The binder covers a surface of the rodent UPF0235 protein C15orf40 homolog that is made mostly of loops. Prolines and glycines offer flat patches and exposed backbone, with lysines, an arginine and a glutamate around them.

Target sequence: MPKKAGATSKGKNQTKEPETPPPPTGPVATDSKGFVTIAIHAKPGSKQNAVTDLNTEAVGVAIAAPPSEGEANAELCRYLSKVLDLRKSDVVLDKGGKSREKVVKLLASTTPEEVLEKLRTEAEKK

The binder is a 75-residue minibinder that meets this surface with its first helix, the loop that follows, and its third helix.

Starting sequence: QRISAEEYYDILEENGIPYWYGEDDDESLAEYERELRLFERVMRRYERYLDRNARRHYEAYERYLRRQIRRLRRR

Predicted structure:
């Protein structure tokens, strides 16, 4: 009596998760629409604009403007446009207009890695 | 024992003072009066320790609140 080994069929009824974990999220990420975003911890009323910290949750930014009449929000975006070498129109405040916890969105073609490098370089300036 | 502007804003944040202010505010007279009372109460113990920069920000916010109150009381 010959015995036939049955062919194993592979069903496609279970998706397998990737074996590598996703990269850790940092303060500079890509949103669901593909724009680069920067989580900001804003420090208004400083004497000078500066990138003060690069934490896993946020980029600390000292802002040389008071938190009044949108001045700090506008100065933040202007400062970041200079730091990132982008047009002012490509740097927009996405969230946190009345909060020190803000999200800035970049409308230009860039990557989180390029943005982080420029922020790190600025944090090292004196 | 000087309080920097960063520490000043931390104090305001911790006490729920709405220090992000400006042209899109639609607060009532009663709300501004309540905010001024809260601000003065919180800052009474810290005022004399503010450094020069922090004091400028403290005074600017007090002036803003008093100006809004005068505006809303004006006939």
């Amino acid at each position: 009596m010959p015995k036939k080994a049955g062919a194993t069929s592979k069903g496609k009824n279970q998706t397998k998760e990737p074996e590598t974990p996703p990269p850790p999220t940092g303060p500079v990420a890509t949103d669901s629409k593909g724009f680069v975003t920067i989580a900001i911890h804003a420090k208004p009323g400083s004497k000078q604009n500066a990138v003060t910290d690069l934490n896993t949750e946020a980029v600390g930014v000292a802002i040389a403007a008071p938190p009044s009449e949108g001045e700090a929000n506008a100065e933040l975006c202007r400062y970041l446009s200079k730091v990132l070498d982008l047009r002012k129109s490509d740097v927009v405040l996405d969230k946190g207009g009345k909060s020190r916890e803000k999200v800035v969105k970049l409308l230009a073609s860039t990557t989180p890695e390029e943005v982080l490098e420029k922020l790190r370089t600025e944090a090292e300036k004196k | 024992q000087r309080i920097s502007a960063e520490e000043y804003y931390d104090i305001l944040e911790e006490n729920g003072i709405p220090y992000w202010y400006g042209e899109d505010d639609d607060e009532s007279l009663a709300e501004y009066e309540r905010e001024l009372r809260l601000f003065e109460r919180v800052m009474r113990r810290y005022e004399r320790y503010l450094d020069r920069n922090a004091r400028r920000h403290y005074e600017a916010y007090e002036r803003y609140l008093r100006r809004q109150i005068r505006r809303l009381r004006r006939r």

All structures here are computed, as is every gain or loss in binding, and none has been checked by experiment. Each round edits the reference, meaning the best design so far, and every edit names a binder residue.

## Round 1: Y21R

Y21R, in the binder's loop, is predicted to improve binding. The tyrosine lies against target S68 while its backbone hydrogen bonds to the backbone of target P67 and E69. Arginine keeps the S68 and P67 contacts but pairs with G70 in place of E69. Elsewhere, binder A5, E6 and Y9 settle against target G45, and binder H57 loses its hold there. The gain may come from this small reseating, since the arginine forms no salt bridge. Y21R joins the reference.

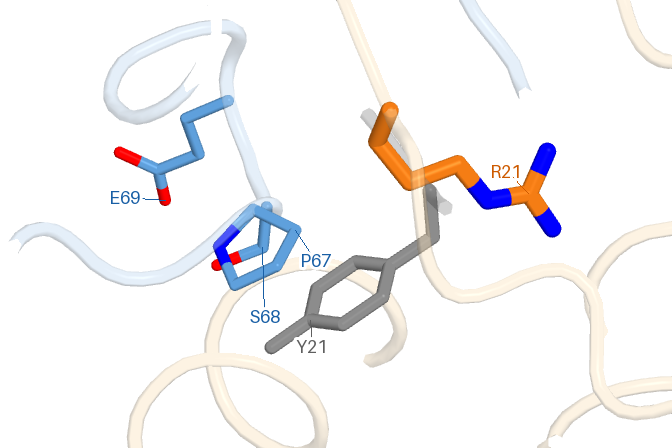
Y21R beside target P67, S68 and E69, with the old side chain in gray, the new one in orange and target residues in blue. In every panel, a dashed line is a polar contact in that particular model; the text counts only contacts that most of the models share.

## Round 2: E23P

With E23P in the same loop, the modelled interaction is essentially unchanged. The glutamate has no lasting contact with the target, and proline only grazes target G70. The loop seems to accept a more restricted backbone here without profiting from it. The reference keeps E23.

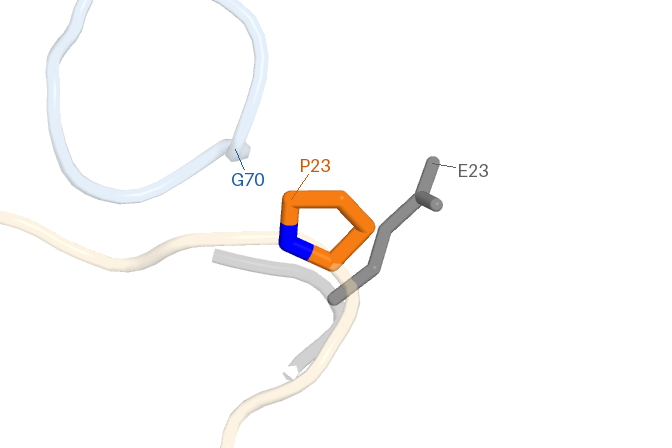
E23P next to target G70.

## Round 3: Y9T and W20M

Y9T in the first helix and W20M in the loop are together predicted to impair binding severely. In the reference, Y9 rests on target P44, G45 and P67, and its backbone hydrogen bonds to target R100. W20 nestles among target A42, P44, P67, A72, N73, K98, S99, R100 and K102. With both rings gone, the binder cannot be placed reliably. Smaller side chains probably fail to cover this surface, but the loss cannot be assigned to either edit. Neither is kept.

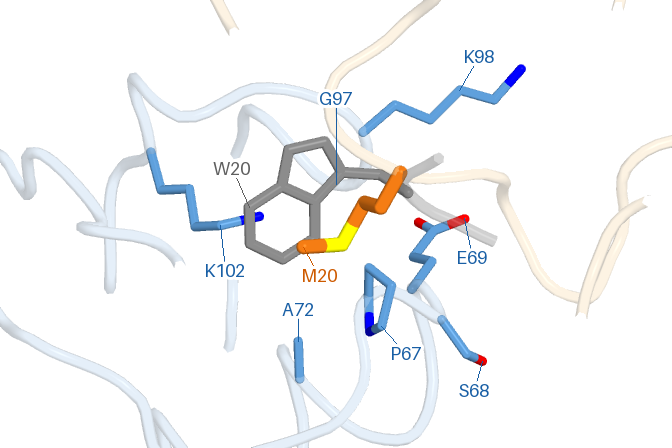
W20M among target P67, S68, E69, A72, G97, K98 and K102.

## Round 4: N53I

The modelled interaction gets much weaker with N53I, in the third helix. Asparagine hydrogen bonds to the backbone of target G45 and leans on target K47. Isoleucine touches both residues but has no polar group to make the bond. Binder E6 also loses contact with target G45, and binder A60 with target P66. Covering backbone without offering a hydrogen bond partner is a likely cause of the drop, and N53 stays.

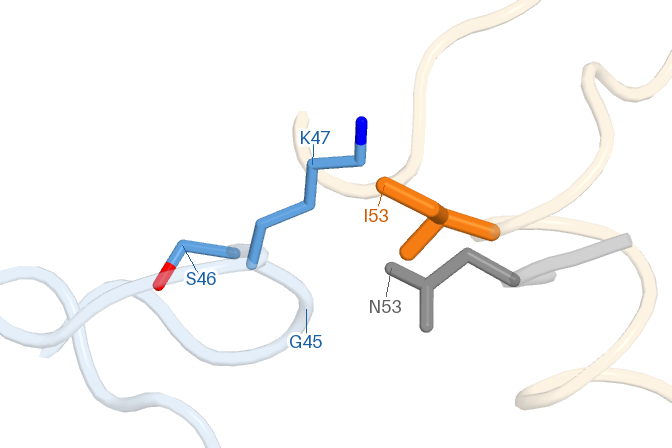
N53I alongside target G45, S46 and K47.

## Round 5: Y9G

The Y9G variant is predicted to bind far worse than the reference. Glycine removes the whole side chain that covers target P44, G45 and P67, and no dependable binding arrangement emerges. Because W20 is intact, this round shows that a change at position 9 can be enough to upset the model. Lost packing is the probable reason, and glycine may also loosen the first helix. The edit is dropped.

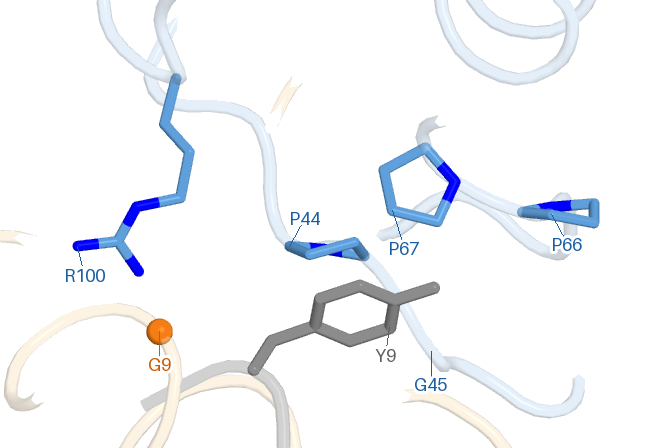
Y9G with target P44, G45, P66, P67 and R100.

## Round 6: Y64M

Y64M, in the third helix, makes the modelled interaction stronger. Tyrosine contacts target S68 and E69, whereas methionine contacts only E69, so the local contacts do not explain the gain. Farther away, binder W20 picks up target I63 and a hydrogen bond to target N73 while leaving S99. A slimmer, more flexible side chain at 64 may let the tryptophan seat differently. The reference now carries Y21R and Y64M.

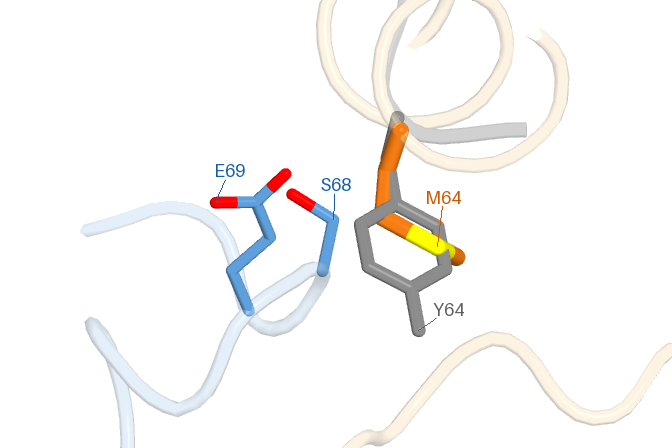
Y64M beside target S68 and E69.

## Round 7: E23P with M64 present

Tried on the updated reference, E23P leaves predicted binding about level. Glutamate now brushes target E69, G70 and A74, and proline retains only a light touch on G70. Such glancing contacts appear to contribute little, and the edit is not adopted in this round.

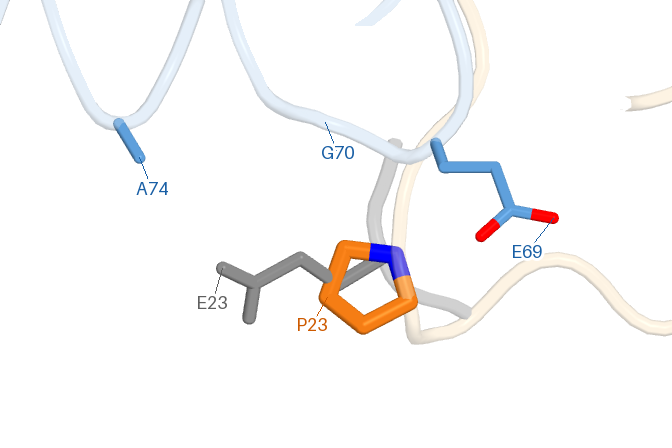
E23P near target E69, G70 and A74.

## Round 8: Y9K

Y9K scores far below the reference in predicted binding. The tyrosine's seat on target P44, G45 and P67 gives way to a complex too uncertain for its contacts to be read. Lysine is long but lacks the flat aromatic face that stacks well on proline, and it would bring a positive charge near target R100. Length alone seems no substitute for the ring, so Y9 remains.

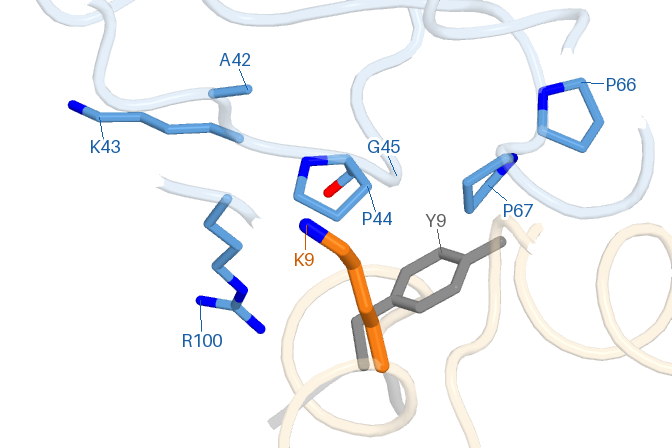
Y9K, laid onto the earlier design's pose, with target A42, K43, P44, G45, P66, P67 and R100.

## Round 9: D10E

D10E, in the first helix, is predicted to impair binding. Aspartate forms a salt bridge with target R100, while glutamate finds no stable partner. The hydrogen bond from the backbone of binder Y9 to R100 disappears too. Since the charge is unchanged, the extra methylene probably puts the carboxylate out of position to hold the arginine. The reference retains D10.

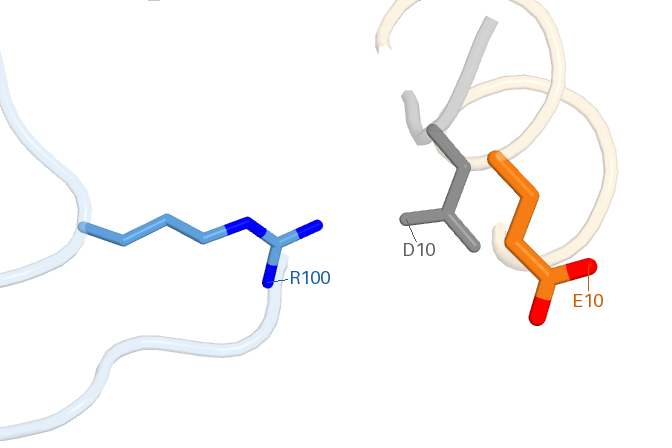
D10E and target R100.

## Round 10: G22D and Y58F

Pairing G22D in the loop with Y58F in the third helix makes no clear difference to predicted binding. Glycine only skims target E69, G70, N73 and G97, whereas aspartate hydrogen bonds to N73 and sits against G97. Neither ring at position 58 engages the target consistently. The new bond may be offset by the cost of stripping water from a carboxylate, though the edits are not tested separately. Both are set aside.

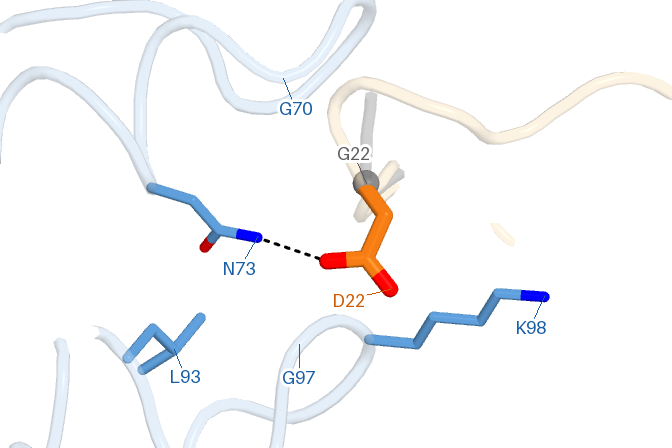
G22D among target G70, N73, L93, G97 and K98.

## Round 11: N53H

The N53H variant is predicted to bind about as well as the reference. Histidine reproduces both roles of the asparagine, bonding to the backbone of target G45 and lying against target K47. Set beside N53I, this suggests that the position tolerates a different shape provided the side chain can still hydrogen bond. The reference is unchanged.

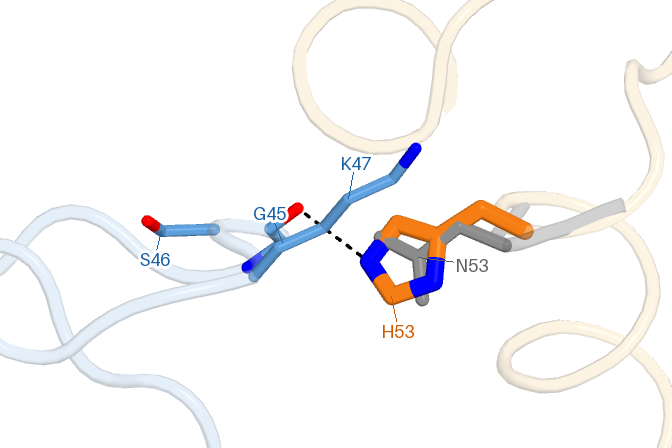
N53H next to target G45, S46 and K47.

## Round 12: Y9F

With Y9F, the modelled interaction gets weaker. Phenylalanine still covers target P44 and P67, but the contact with G45 and the bond from the binder's backbone to target R100 are gone. Binder A5 also leaves target G45, and binder M64 leaves target E69. The loss is milder than with glycine or lysine, suggesting that the ring does much of the work and the hydroxyl helps set its position. Tyrosine is retained.

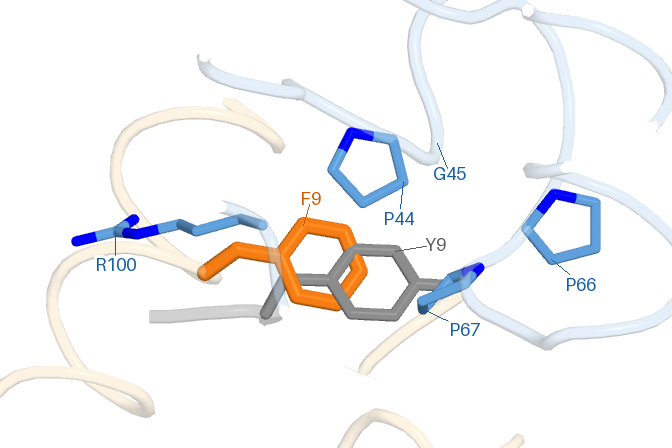
Y9F against target P44, G45, P66, P67 and R100.

## Round 13: W20Q and H57M

W20Q in the loop, combined with H57M in the third helix, gives a design predicted to bind far worse. In the reference, W20 fits among target A42, P44, I63, P67, A72, K98, R100 and K102 and hydrogen bonds to N73, while H57 rests on target G45 and P66. The variant has no trustworthy placement. Losing the broad indole ring is the likelier cause, given how much it touches, but H57M may contribute. Both edits are discarded.

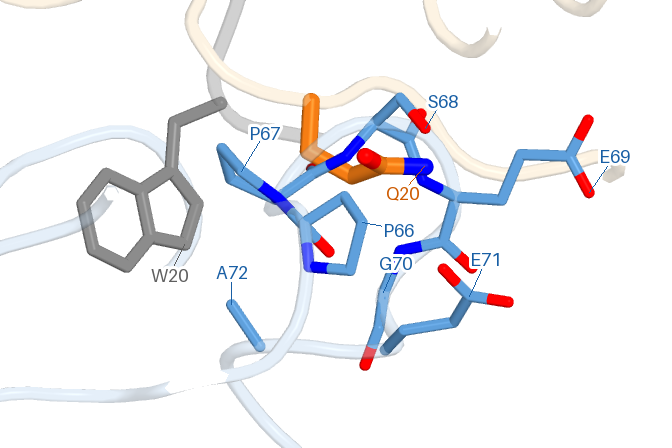
W20Q, laid onto the earlier design's pose, with the target stretch from P66 to A72.

## Round 14: E23P and N53R

Together, E23P and N53R score above the reference in predicted binding. Proline makes only faint contact with target E69 and G70. Arginine preserves the contact with target K47 and the bond to the G45 backbone, and adds a bond to the backbone of target S46. Binder W20 shifts too, giving up target I63 and its bond to N73 to lie against N73 and S99.

E23P alone is neutral on this same reference in round 7, so N53R probably supplies the gain, perhaps because its long side chain can donate hydrogen bonds along more of the target loop. Both edits are carried forward.

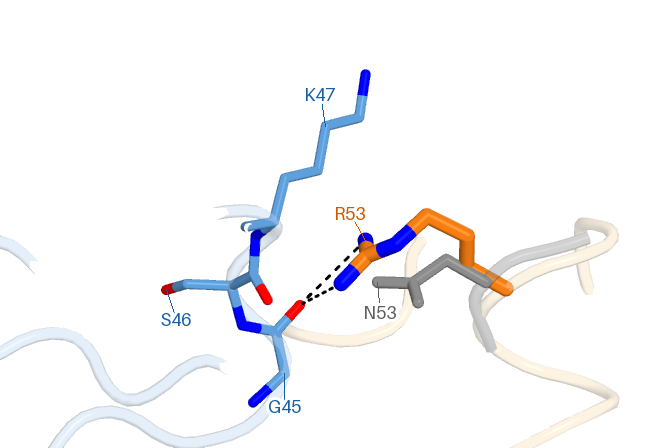
N53R alongside target G45, S46 and K47.

## Round 15: A5M and Y61E

A5M in the first helix and Y61E in the third are jointly predicted to impair binding sharply. Methionine touches target G45 as alanine does, but glutamate loses the tyrosine's contact with target S68. Binder R53 also loses its bond to the target G45 backbone, and binder M64 comes away from target E69. Extra bulk at position 5 could disturb the fit, or a negative charge at 61 could repel target E69. The pair cannot separate these explanations, and neither edit is kept.

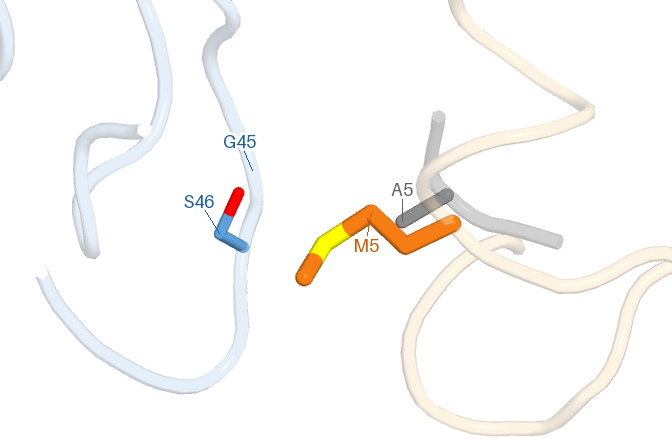
A5M beside target G45 and S46.

## Round 16: R67E

The modelled interaction gets weaker with R67E, in the third helix. Arginine forms a salt bridge with target E69, and glutamate makes no persistent contact. Trading an attractive pair for like charges is the simplest explanation. R67 stays.

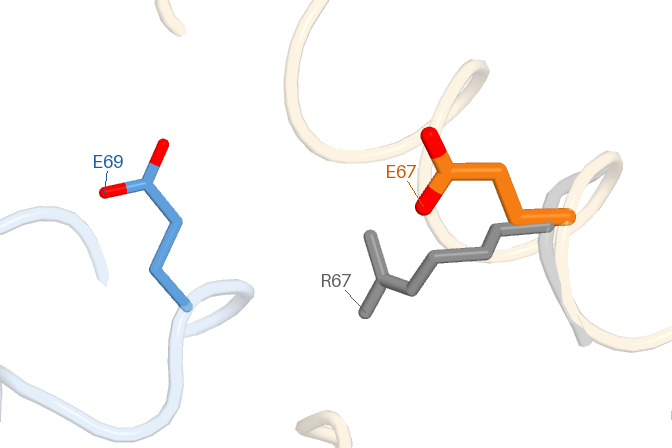
R67E and target E69.

## What this target asks of a binder

The best design comes from round 14 and carries Y21R, E23P, N53R and Y64M. It is predicted to bind far better than the starting design, with a confidently modelled interface.

Final sequence: QRISAEEYYDILEENGIPYWRGPDDDESLAEYERELRLFERVMRRYERYLDRRARRHYEAYERMLRRQIRRLRRR

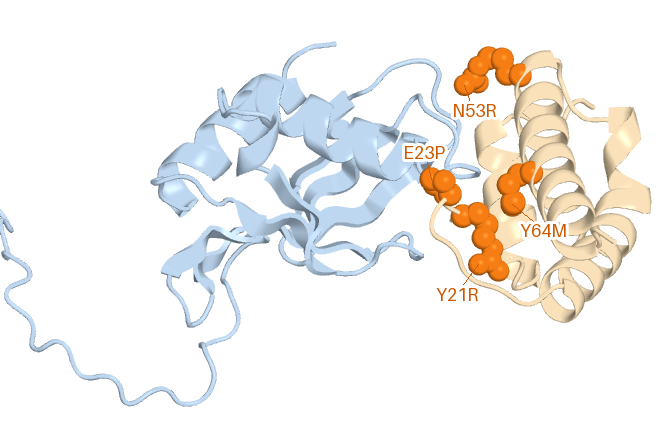
The whole final complex, with the target in pale blue, the binder in pale orange and the side chains that differ from the start as orange spheres.

The predictions favor aromatic side chains over target P44 and P67. Tyrosine is the best residue tried at binder position 9, and W20 makes the broadest contact, although it is only ever replaced alongside another edit. Next to it, binder R21 pairs backbone to backbone with target P67 and G70. At position 53, the predictions favor a hydrogen bond donor for the backbone of target G45 and S46, with arginine apparently best. At position 64, methionine is preferred to tyrosine.

Around this core, the favored design matches the target's charges: binder D10 and E13 meet target R100, binder D25 and E27 meet target K98, and binder R67 meets target E69. Positions 22, 23 and 58 appear tolerant of the edits tried. The predictions argue against removing the ring at 9, placing a purely nonpolar side chain at 53, lengthening D10 or reversing the charge at 67. The paired edits also give reason for caution in replacing W20, H57 or Y61, or in enlarging A5.